Shaping a minibinder against a sigma-E family protein

A tryptophan sits at the end of one of the target's helices, right beside a phenylalanine, and the pair offers a binder a broad aromatic surface to lean on. The target is an RNA polymerase sigma-70 factor of the sigma-E family, from Actinomycetes. The structures here are predictions, and every change in binding comes from a computer's assessment of them, not from measurement.

The target sequence is: MNRHDGFREFVLARQQALMRTAYLLVGDAHLAEDLLQSVLARVVGHWPKLSRDGGNPEAYTRKALVNQYISWRRRPRPESPSADPPERGSSSEEATLDRIVLHQALAKLTRKQRAVIVLRFWEDLTEAQTADALGCSIGNVKSQTHHALARLRALAPELSDLHIEEVAR

The starting binder, 66 residues forming two helices, is: MSREEIFREIERRARPQFREMRREFREILDDDELSDEEKEEAIFRIIKRFLQILVLLYEAEERARR

The binder's first helix lies across that aromatic pair, the target's W122 and F121. Its second runs past the target's Y23 and L102 toward L149 and R153. Each step makes one or more substitutions in the current lead, initially this starting design, and is compared with it.

Step one is E59D, shortening a binder glutamate that rests against the target's R153 and forms a salt bridge with it. Predicted binding is essentially unchanged. Aspartate keeps the same pairing, so either acid seems able to reach, and the starting design remains the lead.

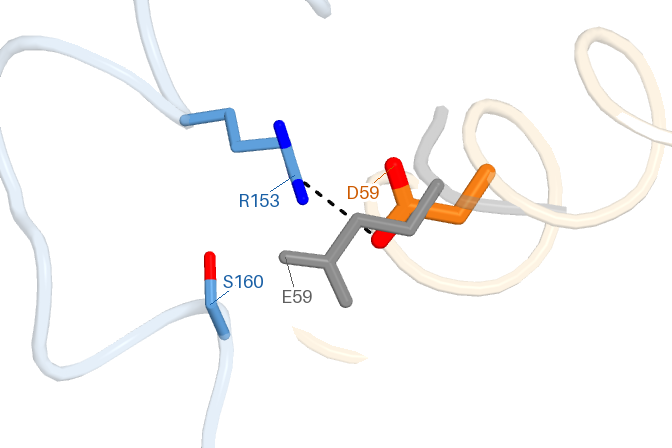
E59D near the target's R153 and S160, with the old side chain in gray, the new one in orange and target residues in blue. Each close-up shows one of several predicted models, with close polar atoms joined by dashes; the discussion ignores those that don't recur across predictions.

V55E replaces a valine nestled against the target's L152, R153 and S160. The design ranks far worse and is dropped. No reliable pose emerges, so there are no new contacts to read, but a charge is probably costly where a small hydrophobic side chain fitted.

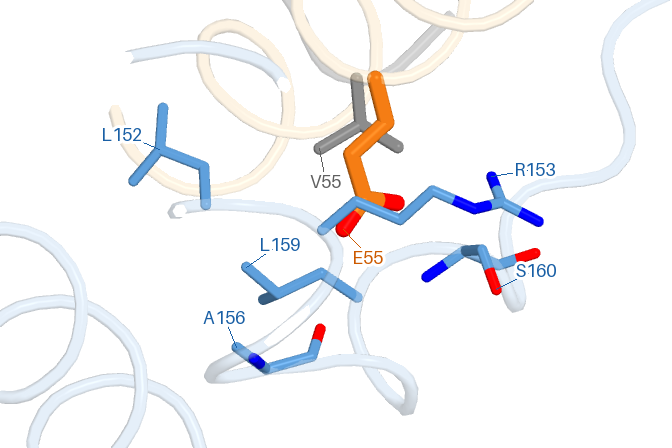
V55E with the target's L152, R153, A156, L159 and S160.

On the first helix, L29H changes a leucine touching the target's Q16. The ranking hardly moves. Histidine lies against the target's R20 instead, apparently an even trade, and is not kept.

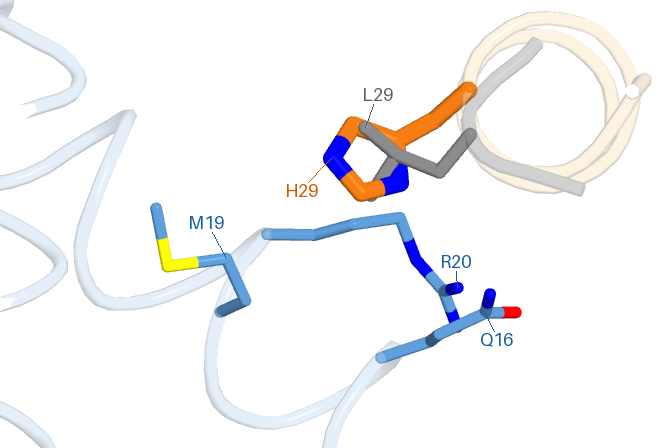
L29H beside the target's Q16, M19 and R20.

Q52L swaps out a glutamine that leans on the target's L159. Predicted binding stays about level. Leucine also reaches the target's L162, but the extra hydrophobic contact brings no evident benefit, so glutamine stays.

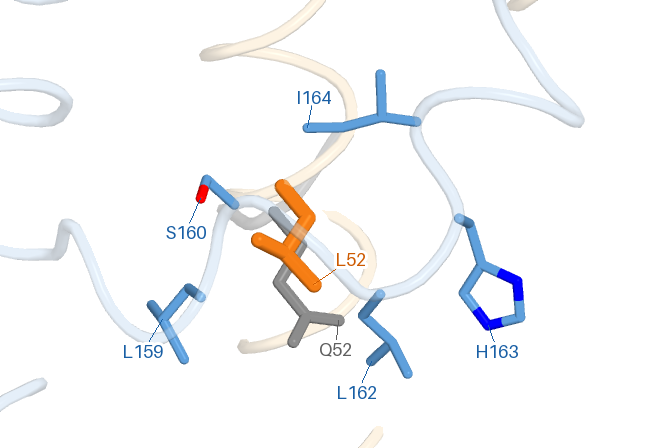
Q52L near the target's L159, L162 and I164.

Next comes L51P, at a leucine set among the target's L102, L106 and L159. Predicted binding is weaker, and the model cannot settle on a trustworthy pose. Proline lacks the backbone NH that a helix needs for hydrogen bonding, so it may distort the second helix. The lead keeps its leucine.

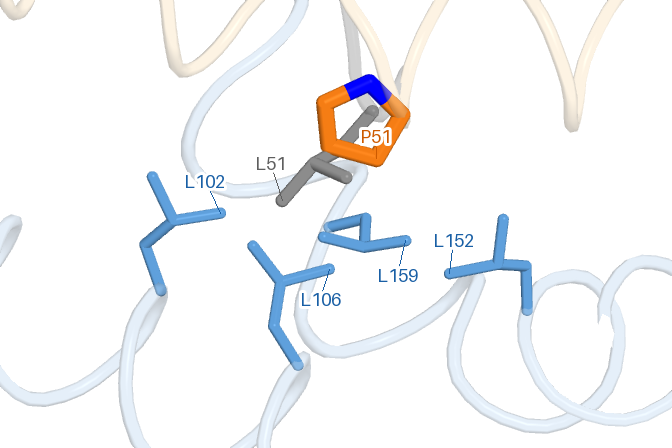
L51P among the target's L102, L106, L152 and L159.

F25W enlarges an aromatic residue that sits against the target's R20, Y23 and W122. This design ranks better and becomes the current lead. Tryptophan has the same partners, and its broader ring probably covers them more fully. The gain comes even though the binder's D30 loses a hydrogen bond to the target's Q16.

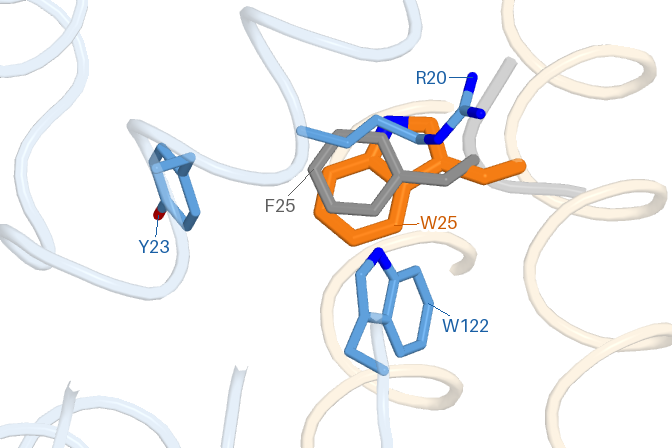
F25W with the target's R20, Y23 and W122.

Step seven combines R22A, D30Q and I53M. The binder's R22 lies on the target's W122 and hydrogen-bonds to its backbone, while D30 and I53 only graze the target's Q16 and V167, respectively. Predicted binding is reduced, and all three are discarded. Alanine still touches W122 but loses the hydrogen bond, glutamine remains marginal, and methionine settles against V167. The missing bond is a plausible cause, though the substitutions cannot be judged separately.

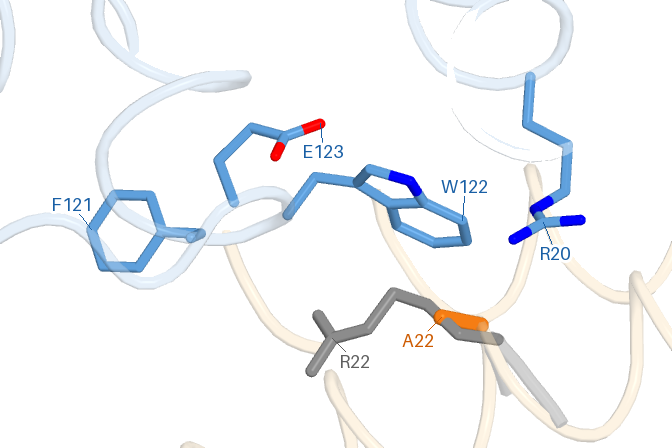
R22A near the target's F121, W122 and E123.

R8K alters a binder arginine with no lasting contact to the target. The result ranks much the same. Lysine finds no partner either, as might be expected away from the interface, and the lead stands.

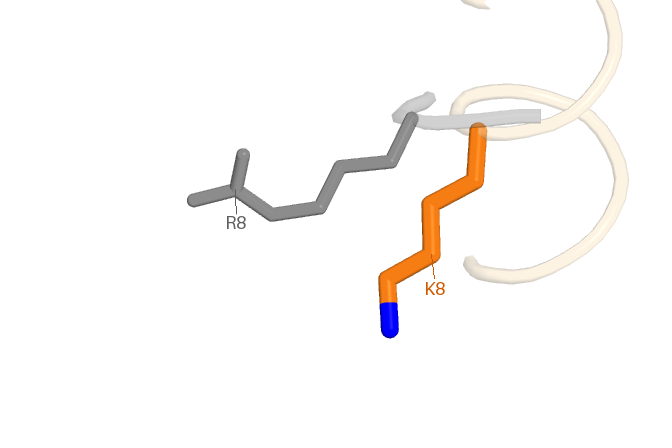
R8K, with the old binder laid onto the new pose and no target residue near enough to draw.

L51V trims the leucine that meets the target's L102, L106 and L159. Predicted binding is stronger, making this the current lead, with W25 and V51 together. Valine retains those partners and adds the target's L152, while the binder's I47 and K48 pick up the target's L102 and L159, respectively. A smaller hydrophobic side chain may let the helix seat more snugly, without the backbone disruption expected of proline.

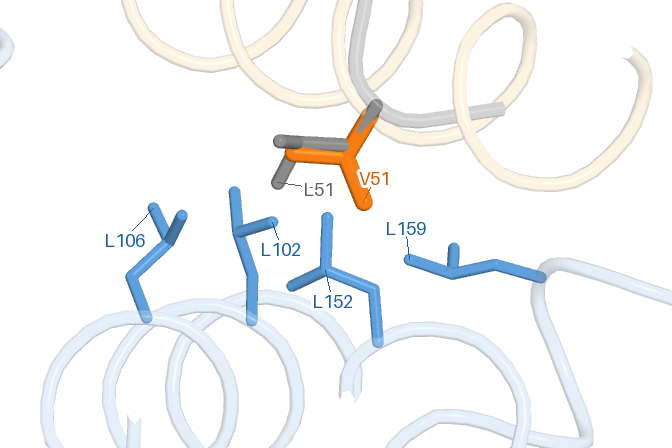
L51V among the target's L102, L106, L152 and L159.

Step ten brings W25Q, R26Y and E41A. In the current lead, W25 contacts the target's R20, Y23, L24 and W122, R26 touches the target's Q16, and E41 pairs with the target's R99. Predicted binding is far weaker, so the set is rejected. Of the tryptophan's partners, glutamine keeps only R20. Tyrosine meets the target's A17 and hydrogen-bonds to the target's E58, while alanine gives up the salt bridge. Losing the large ring is the likeliest explanation, but this step does not isolate it.

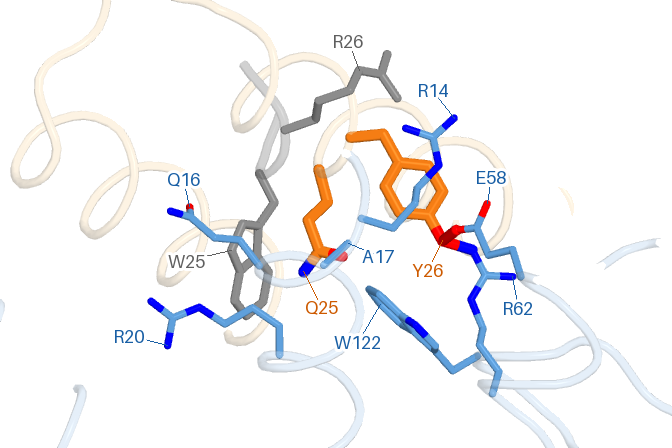
W25Q and R26Y with the target's Q16, A17, R20, E58 and W122.

V55D puts aspartate in place of the valine against the target's L152, R153 and S160. It ranks far worse, and valine stays. Aspartate does form a salt bridge and a backbone hydrogen bond with R153, but the valine's packing is gone, and the binder's V51 and L54 lose the target's L106 and L152, respectively. With glutamate also faring badly, the inference is that pairing with the arginine cannot repay the loss of hydrophobic fit here.

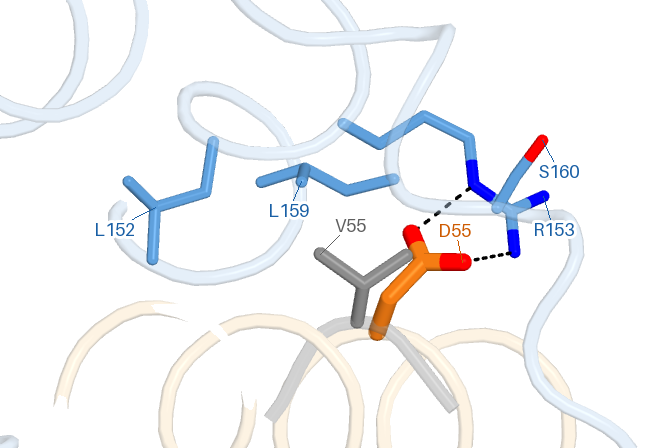
V55D with the target's L152, R153, L159 and S160.

Y58V shrinks a binder tyrosine that stretches over the target's L149, A150 and R153. Predicted binding is sharply reduced, and the substitution is dropped. Valine reaches L149 and R153 but not A150, which suggests that this patch needs the breadth of a ring.

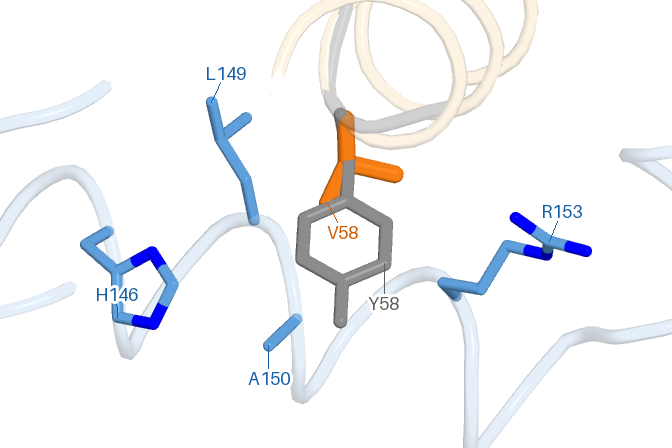
Y58V beside the target's H146, L149, A150 and R153.

Step thirteen makes F7L, F44Q and Q52A together. F7 touches the target's L149, F44 lies over the target's D98, R99 and L102, and Q52 meets the target's L159 and L162. Overall, predicted binding holds steady, and the lead is unchanged. Leucine 7 loses touch with the target, alanine 52 just brushes L159, and glutamine 44 hydrogen-bonds to the target's Y23. Gains and losses may be cancelling.

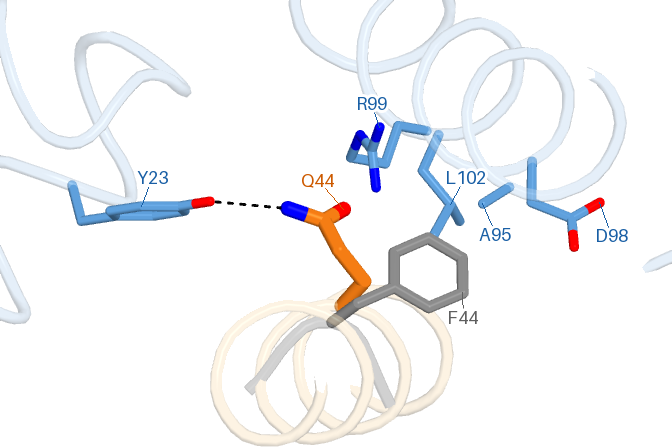
F44Q with the target's Y23, D98, R99 and L102.

Q52K gives a positive charge to the position beside the target's L159 and L162. There is no real change in ranking. Lysine keeps both contacts and adds a salt bridge to the target's D161, which may be too exposed to water to count for much. It is not carried forward.

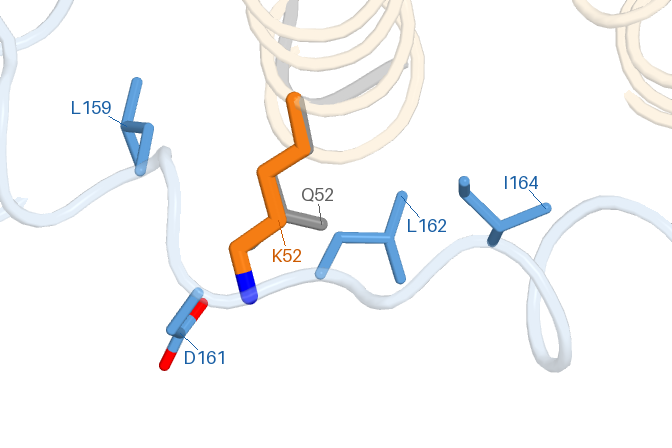
Q52K near the target's L159, D161 and L162.

Step fifteen joins M21L, F44Q and L57I. The binder's M21 rests on the target's W122, F44 on the target's D98, R99 and L102, and L57 on the target's F121. Predicted binding is greatly improved, and all three enter the current lead. Leucine and isoleucine keep their aromatic partners, while glutamine hydrogen-bonds to the target's Y23 and H103 and lies along R99. The binder's F50 also gains the target's I117. A polar link combined with a closer hydrophobic fit could explain the result, but no single substitution earns the credit, especially as F44Q also appeared in a combination that made no difference.

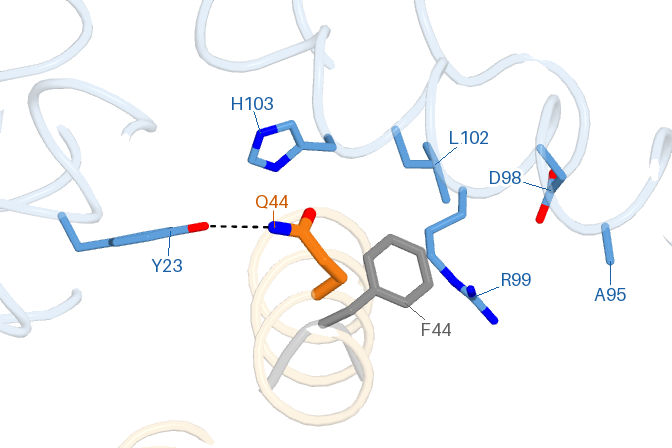
F44Q with the target's Y23, R99, L102 and H103.

L56F enlarges a leucine that has no consistent target contact in the current lead. The two designs rank about equally. Phenylalanine reaches the target's I164, a contact that seems too peripheral to matter, so leucine remains.

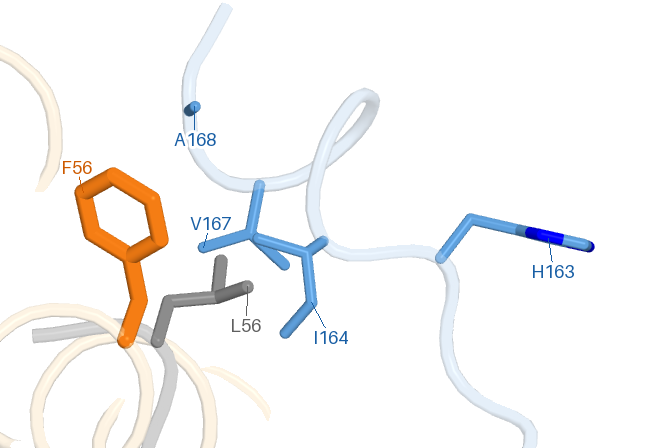
L56F near the target's H163, I164 and V167.

E40M replaces a binder glutamate that hydrogen-bonds to the target's Y23. Predicted binding is about as before. Methionine lies against the tyrosine instead, and the binder's Q44 loses its own hydrogen bond to that residue. Packing appears to offset the lost polar contacts, and the lead keeps glutamate.

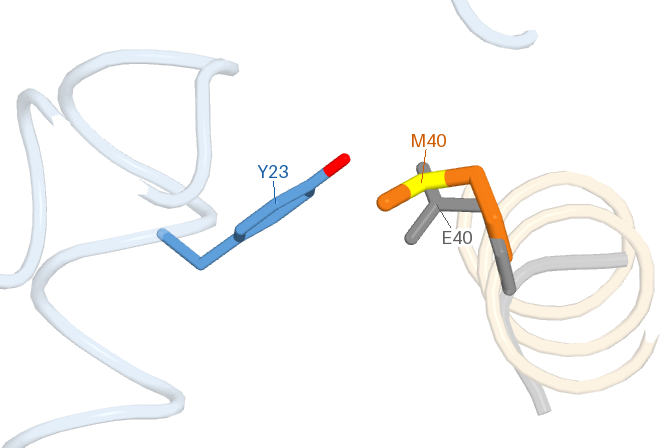
E40M beside the target's Y23.

R26I changes an arginine that only skims the target's Q16 and R20. Predicted binding is effectively unchanged. Isoleucine rests on R20, apparently adding little at this edge of the site, and is not adopted.

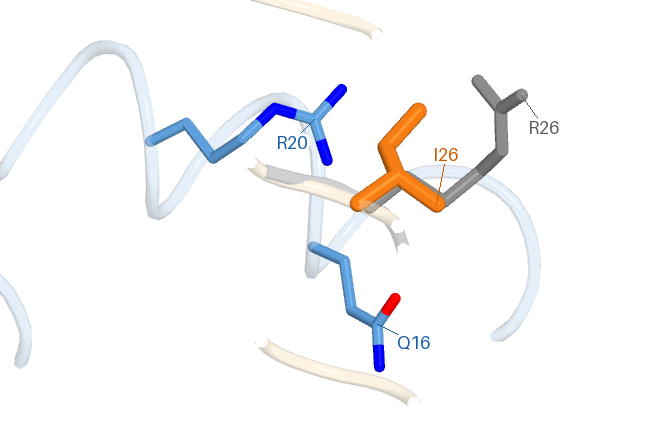
R26I near the target's Q16 and R20.

The best design overall is the one from step fifteen. It carries M21L, F25W, F44Q, L51V and L57I, and its predicted binding is far stronger than that of the start, with a confidently modelled interface.

Its sequence is: MSREEIFREIERRARPQFRELRREWREILDDDELSDEEKEEAIQRIIKRFVQILVLIYEAEERARR

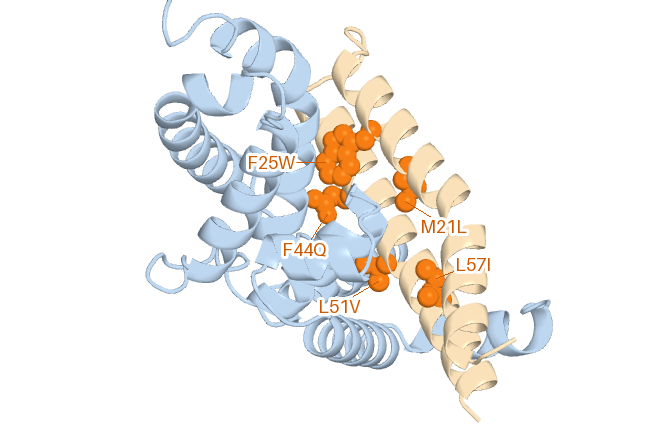
The whole final complex, with the target in pale blue, the binder in pale orange and the side chains that differ from the start as orange spheres.

For this target, the predictions favor a hydrophobic interface with side chains sized to each patch. Binder position 25 does best with tryptophan against the target's R20, Y23, L24 and W122, and position 58 prefers tyrosine to valine over the target's L149, A150 and R153. Between them, compact valines suit positions 51 and 55, which face the target's leucines. The binder's F18, L21, F50, L54 and I57 cover the target's F121 and W122, though none was tested alone.

Polar residues fit where they have partners: arginine 22 at the backbone of the target's W122, glutamine 44 between the target's Y23 and H103, and an acid at 59 beside the target's R153. Support for the first two comes only from combined substitutions. Binder positions 8, 26, 29, 40, 52 and 56 tolerate the single substitutions tried, with no predicted gain. The predictions warn against an acid at 55, even one that forms a salt bridge, against proline at 51, and against giving up the ring at 58 or, probably, at 25.